# Editing a minibinder against a bacterial dehydratase

The target was the 3-hydroxymyristoyl/3-hydroxydecanoyl-(acyl carrier protein) dehydratase from Arcicella: MNILEIDLLVNVDNVANFLPQQAPFIMVDSLLETTENTAISQFLVKSDNVLVNDGILQESGLIENIAQTIALKAGYESVLRNEKPQVGFIVQIKDLSILDFPKIGDVITTKIEILMNLQQMLVIKGESFCDEKVLAICEMRVFLDNPTKA

The starting design was a 71-residue minibinder: NRRNWSLQILLRMAQVRGSYVSRRGGEEAARELGRPADEFVAAVERADDDDEEEAEEAYIRYMRLIYKYQQ

Predicted structure:
């Protein structure tokens, strides 16, 4: 997927403002597109990433990237409403399939789709790619916490 | 056993973040994170396929503290 740089909704320079996570545990760089129930993100695998080992992003990095794409969508929408990013917790991972691991220098494109919205519980399908090759597919259940904004 | 598959992944992810935050957060963070981390490990050990609620609650409690002290 080729993404025009001028169409980024969130970029690497401001992504942290939309997430509850902080460096060095941010596993998403940009939000390219969002609709009511979908989002697309990108993420460059850097050599100093805390979840890189032996030149590849580990299983947990792929899972965080999918989860943080969900968080980034929700955070972007919250900022549009002048609210702080919402905290979500992965409470279940189902049907996880990891077909390949990305290497240092790879750019991961991740697509998520909200399959069900049960108020404070989201059921989401996530799929990550590099150069048209599928890396990971899973379904996640995410609990949306409502902590005090202060 | 596949029984704790999802919980084992969540445990490993939380341990990486928790260790980092505990080391950088000073004495208060190290003190506040230790018991919740141990309680999460213990809850994962007690969980089975039909009853993961204790482990999910322990996970959320631990993650809330990780978010509190990550700054």
């Amino acid at each position: 997927m080729n993404i025009l740089e001028i169409d980024l909704l969130v970029n690497v320079d401001n992504v942290a403002n939309f997430l509850p996570q902080q460096a060095p545990f941010i596993m998403v760089d940009s939000l390219l597109e969002t609709t009511e129930n979908t989002a697309i993100s990108q993420f460059l695998v850097k050599s100093d990433n805390v979840l890189v080992n032996d030149g590849i992003l580990q299983e947990s990095g792929l899972i965080e990237n999918i989860a943080q794409t969900i968080a980034l969508k929700a955070g972007y929408e919250s900022v549009l409403r002048n609210e702080k990013p919402q905290v979500g917790f992965i409470v279940q991972i189902k049907d996880l399939s990891i077909l390949d691991f990305p290497k240092i220098g790879d750019v991961i494109t991740t697509k998520i789709e909200i399959l069900m919205n049960l108020q404070q519980m989201l059921v989401i399908k996530g799929e990550s790619f590099c150069d048209e090759k599928v890396l990971a597919i899973c379904e996640m259940r995410v609990f949306l916490d409502n902590p005090t904004k202060a | 056993n596949r029984r704790n598959w999802s919980l084992q992944i969540l445990l490993r992810m939380a341990q990486v973040r928790g260790s980092y935050v505990s080391r950088r957060g000073g004495e208060e963070a190290a003190r506040e994170l230790g018991r919740p981390a141990d309680e999460f490990v213990a809850a994962v050990e007690r969980a089975d396929d039909d009853d993961e609620e204790e482990a999910e609650e322990a996970y959320i409690r631990y993650m809330r503290l990780i978010y509190k002290y990550q700054q």

The binder's first and third helices covered a site comprising a target strand (Phe89 to Ile93), a helix (Glu59 to Glu64) and a loop (Pro20 to Phe25). All structures and outcomes here came from computation, and none was checked at the bench.

## 1. Position 67

Phenylalanine in place of Tyr67, in the binder's third helix, was disfavored by the calculation. The ring still lay against the target's Pro20, Gln21, Val87 and Phe89, but without a hydroxyl it lost its hydrogen bond to Gln21. That loss may have outweighed the contacts gained elsewhere.

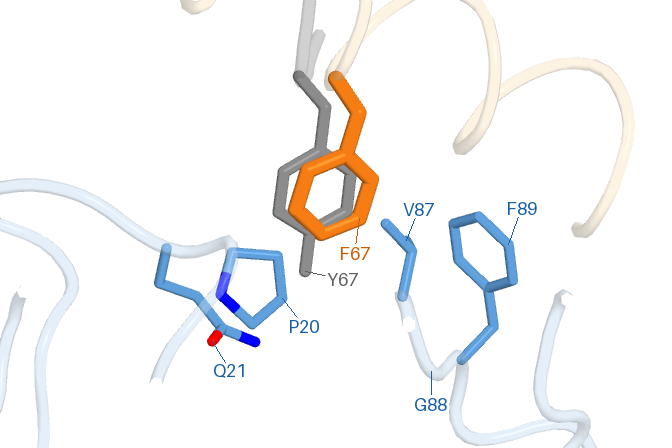
Phenylalanine (orange) in place of Tyr67 (gray), with the target's Pro20, Gln21, Val87 and Phe89 in blue. Throughout, dashed lines are the polar contacts of just the one model drawn; the description keeps to bonds found in a majority of the models.

## 2. Position 67

Arginine in place of Tyr67 was predicted to weaken binding. The mutant could not be positioned reliably, so its contacts were unknown. A flexible, charged chain may have been a poor substitute for a ring on this partly nonpolar patch.

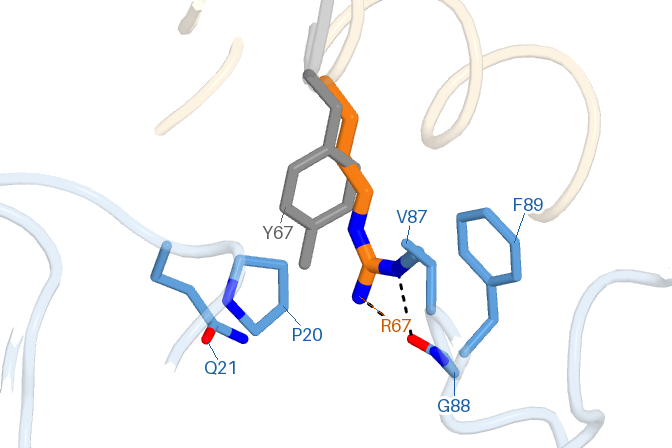
Arginine in place of Tyr67, near the target's Gln21, Val87 and Phe89.

## 3. Position 60

The calculation disfavored threonine in place of Ile60. This third-helix isoleucine had rested on the target's Phe89, Val91 and Phe143, a hydrophobic cluster that probably suited the smaller, more polar threonine less well. No dependable model of the complex emerged.

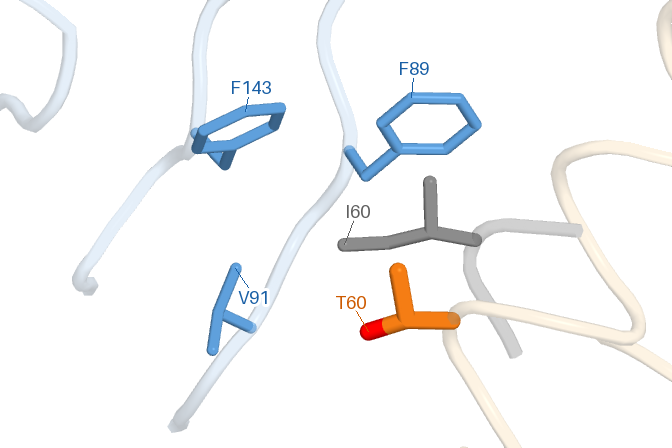
Threonine in place of Ile60, with the target's Phe89, Val91 and Phe143.

## 4. Positions 12 and 64

Lysine in place of Arg12, with leucine in place of Arg64, weakened predicted binding. The arginines had formed salt bridges with the target's Glu59 and Asp145, respectively. Lysine retained the charge and leucine removed it, but the mutant's placement was uncertain and neither edit could be singled out.

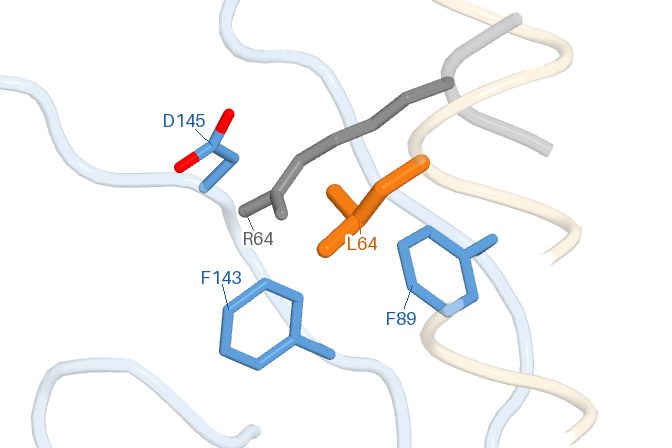
Leucine in place of Arg64, with the target's Phe89, Phe143 and Asp145.

## 5. Position 17

Tyrosine in place of Arg17, in the first helix, was predicted to strengthen binding. Arginine had packed only against the target's Phe25, whereas tyrosine also reached Leu51 and Glu64 and hydrogen-bonded to the latter. A ring tipped with a hydroxyl seemed to suit this mixed nonpolar and acidic surface. Other contacts came and went, and the mutant became the running best.

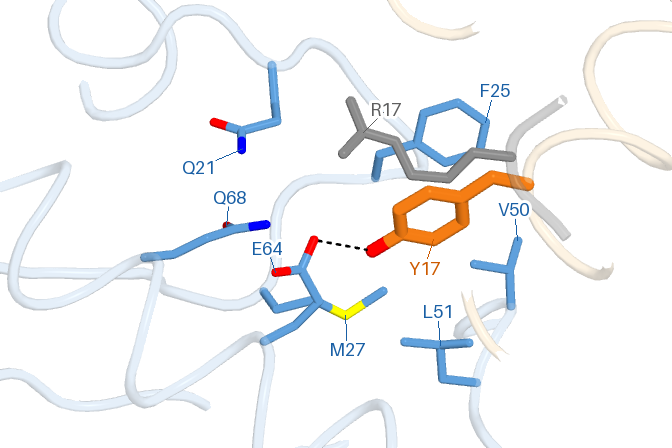
Tyrosine in place of Arg17, with the target's Phe25, Leu51 and Glu64.

## 6. Position 67

Aspartate in place of Tyr67 was disfavored. The short carboxylate only grazed the target's Val87, giving up the hydrogen bond to Gln21 and the packing on Gln21 and Phe89. Tyrosine stayed in the running best.

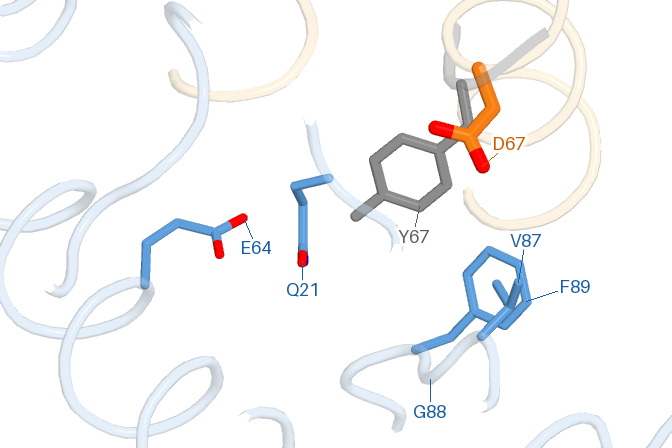
Aspartate in place of Tyr67, near the target's Gln21, Val87 and Phe89.

## 7. Positions 52 and 67

Aspartate in place of both Glu52 and Tyr67 was favored by the calculation. Position 67 shed the same contacts as before, so the difference from the previous mutant lay in the loop edit at 52. Asp52 made no lasting target contact, but its neighbor Asp51 gained a hydrogen bond to the target's Gln92, perhaps through a shift of the loop. The contacts did not fully explain the reversal. Both edits were carried forward.

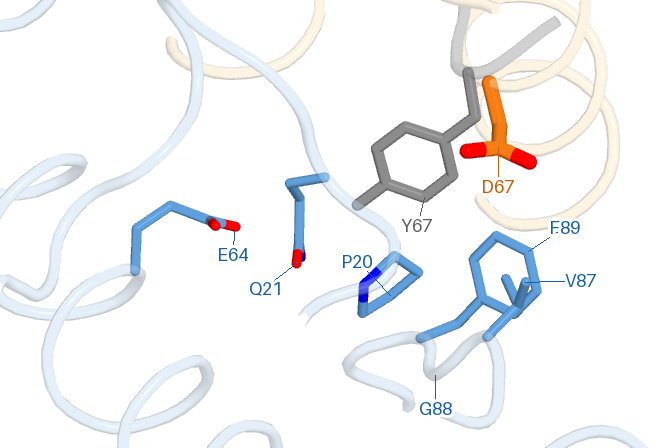
Aspartate in place of Tyr67 in the double mutant, with the target's Gln21, Val87 and Phe89.

## 8. Position 66

Predicted binding strengthened with tryptophan in place of Ile66. Isoleucine had scarcely reached the target's Phe25 from the third helix, while the larger indole packed against it, plausibly burying more nonpolar surface. The binder's Tyr20 also picked up the target's Val50, and Arg12 regained its salt bridge to Glu59. Tryptophan joined the running best.

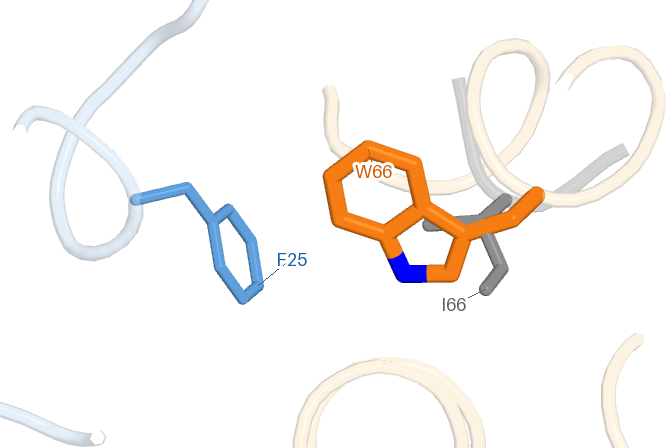
Tryptophan in place of Ile66, beside the target's Phe25.

## 9. Positions 3, 6 and 56

Asparagine in place of Arg3, alanine in place of Ser6 and tyrosine in place of Glu56 were together favored. Position 3 had no steady target contact either way, and Ala6 sat against the target's Ile93 as serine had. Tyr56 kept the packing on Val91 and traded a hydrogen bond with Gln92 for packing there, plus a hydrogen bond to the Ile93 backbone. Its ring could cover the strand while its hydroxyl reached the edge, although no mutant isolated its contribution. All three edits were kept.

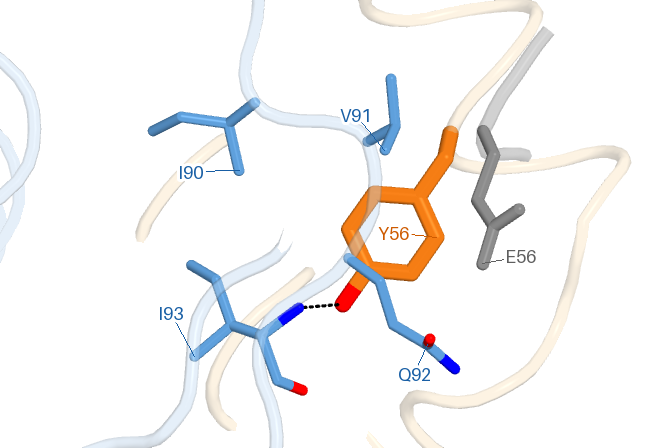
Tyrosine in place of Glu56, along the target's Val91, Gln92 and Ile93.

## 10. Position 71

Methionine in place of Gln71 left predicted binding essentially unchanged. The binder's last residue went from packing on the target's Gln22 to brushing Gln22 and Ala23, suggesting that this contact mattered little. Glutamine stayed.

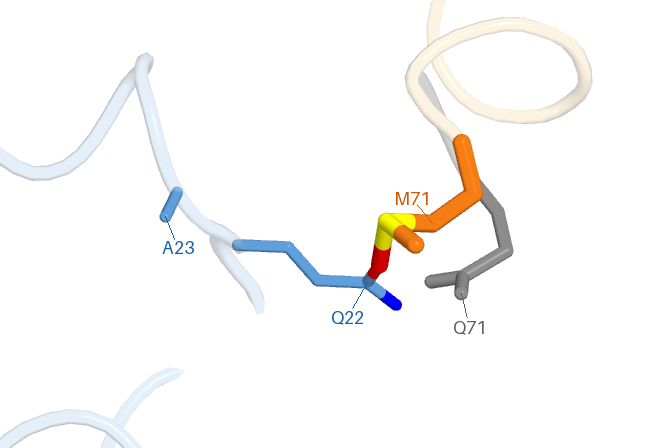
Methionine in place of Gln71, near the target's Gln22 and Ala23.

## 11. Positions 5 and 17

Isoleucine in place of Trp5, with asparagine in place of Tyr17, was strongly disfavored. Tryptophan had covered the target's Leu96 and Ile98, whereas isoleucine hardly met Leu96. Asn17 kept Phe25 but lost Leu51 and Glu64, including the hydrogen bond. Both smaller side chains probably left hydrophobic surface uncovered.

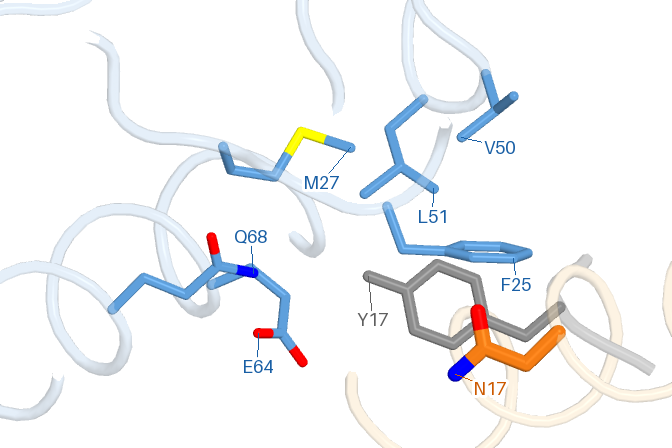
Asparagine in place of Tyr17, with the target's Phe25, Leu51 and Glu64.

## 12. Position 16

Glutamate in place of Val16, in the first helix, was expected to weaken binding. Valine had packed on the target's Leu51, while glutamate only skimmed Val50 and Leu51, and the binder's Met13 lost Leu51 too. A charge likely fitted poorly beside these nonpolar residues.

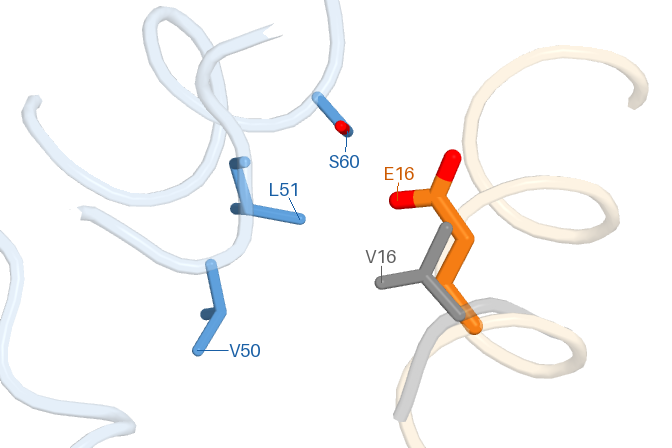
Glutamate in place of Val16, near the target's Val50 and Leu51.

## 13. Positions 6, 64 and 70

Glutamate in place of Ala6, histidine in place of Arg64 and leucine in place of Gln70 were predicted to weaken binding sharply. Glu6 added packing and a backbone hydrogen bond at the target's Leu96, but His64 lost the salt bridge to Asp145. Leu70 retained only Phe25, dropping Gln21 and Gln22 along with a hydrogen bond to the Gln22 backbone. Packing also thinned elsewhere, and the cost could not be assigned to one edit.

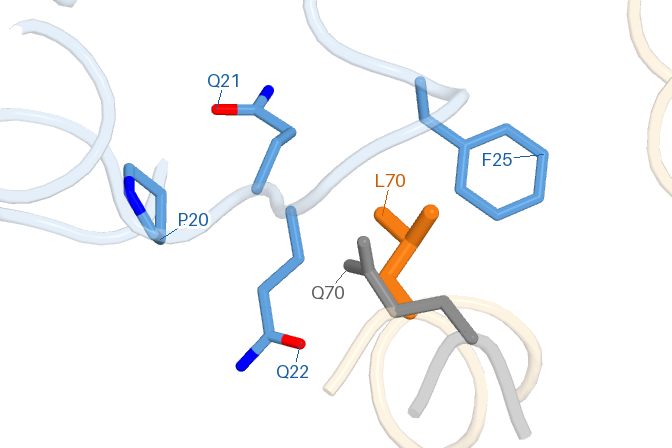
Leucine in place of Gln70, with the target's Gln21, Gln22 and Phe25.

## 14. Position 64

The calculation was largely indifferent to glutamate in place of Arg64. The new side chain still packed on the target's Phe89 but lost the salt bridge to Asp145. That bridge therefore seemed dispensable, and was unlikely by itself to explain the previous result. The running best kept arginine.

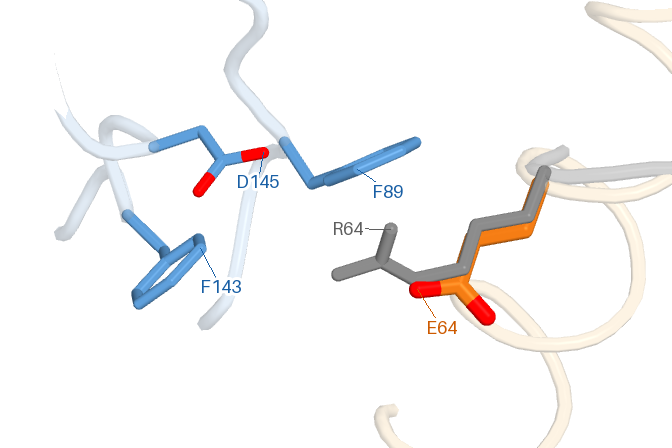
Glutamate in place of Arg64, with the target's Phe89 and Asp145.

## 15. Positions 20 and 70

Proline in place of Tyr20, with glutamate in place of Gln70, was heavily disfavored. No trustworthy binding arrangement was found. Tyr20 had covered the target's Pro24, Phe25 and Val50, and proline may have both removed that cover and distorted the first helix. Glutamate, unlike glutamine, had no side-chain amide to donate a hydrogen bond to the target's Gln22 backbone.

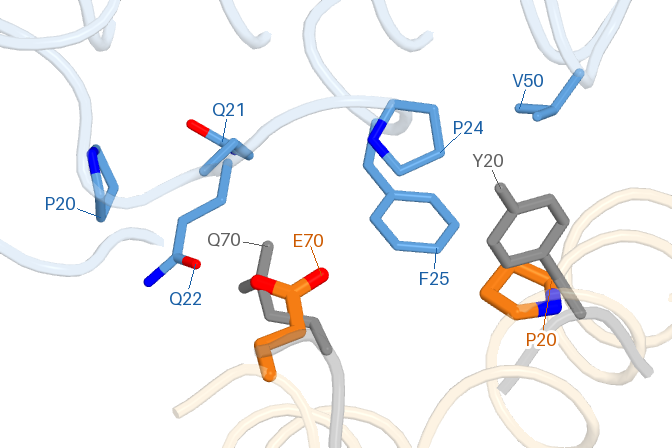
Proline in place of Tyr20 and glutamate in place of Gln70, laid onto the earlier design's pose near the target's Gln22, Pro24, Phe25 and Val50.

## 16. Positions 13, 20 and 70

Phenylalanine in place of Met13, tryptophan in place of Tyr20 and aspartate in place of Gln70 greatly weakened predicted binding. Phe13 added the target's Phe25 to methionine's contacts, but Trp20 lost Val50 and Asp70 kept only a faint touch on Gln22. The binder's Tyr17 also lost Leu51 and Glu64, possibly crowded by the larger rings nearby.

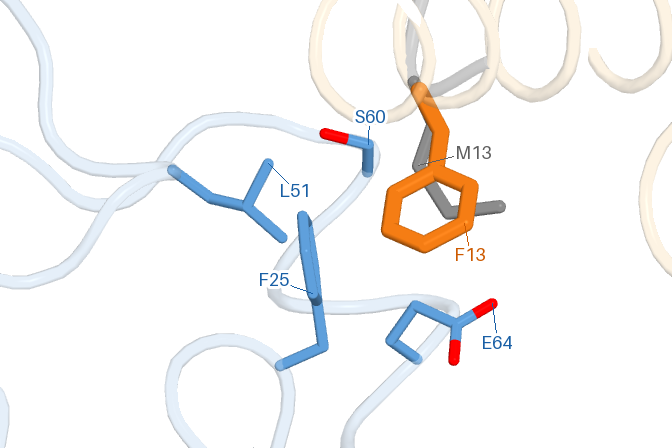
Phenylalanine in place of Met13, with the target's Phe25, Leu51, Ser60 and Glu64.

## What this target wanted

The best design was mutant 9, which carried Asn3, Ala6, Tyr17, Asp52, Tyr56, Trp66 and Asp67. It had a confidently modelled interface and was predicted to bind far more strongly than the start.

Its sequence was: NRNNWALQILLRMAQVYGSYVSRRGGEEAARELGRPADEFVAAVERADDDDDEEAYEAYIRYMRLWDKYQQ

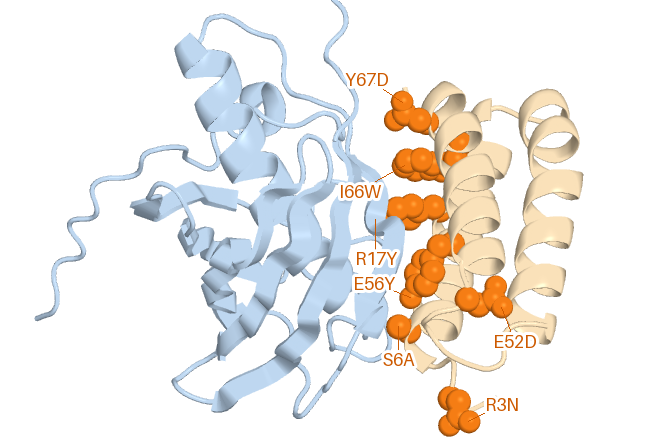
The final complex, with the target pale blue, the binder pale orange and the side chains that differ from the start as orange spheres.

The predictions favored aromatic cover around the target's Phe25, supplied by the binder's Tyr17, Tyr20 and Trp66. The favored design also set nonpolar side chains on nonpolar target patches: Val16 on Leu51, Ile60 on Phe89 and Val91, and Trp5 on Leu96 and Ile98. Its hydrogen bonds ran from Tyr17, Asp51, Tyr56 and Gln70 to the target's Glu64, Gln92, Ile93 backbone and Gln22 backbone, respectively.

Binder positions 64 and 71 tolerated the single edits tried, while Tyr67 was successfully replaced only alongside Asp52. The calculation argued against a negative charge at 16 and a small polar residue at 60. It also strongly disfavored shrinking positions 5 and 17 together, and every mutant that replaced Tyr20 or Gln70, though those edits always came with others.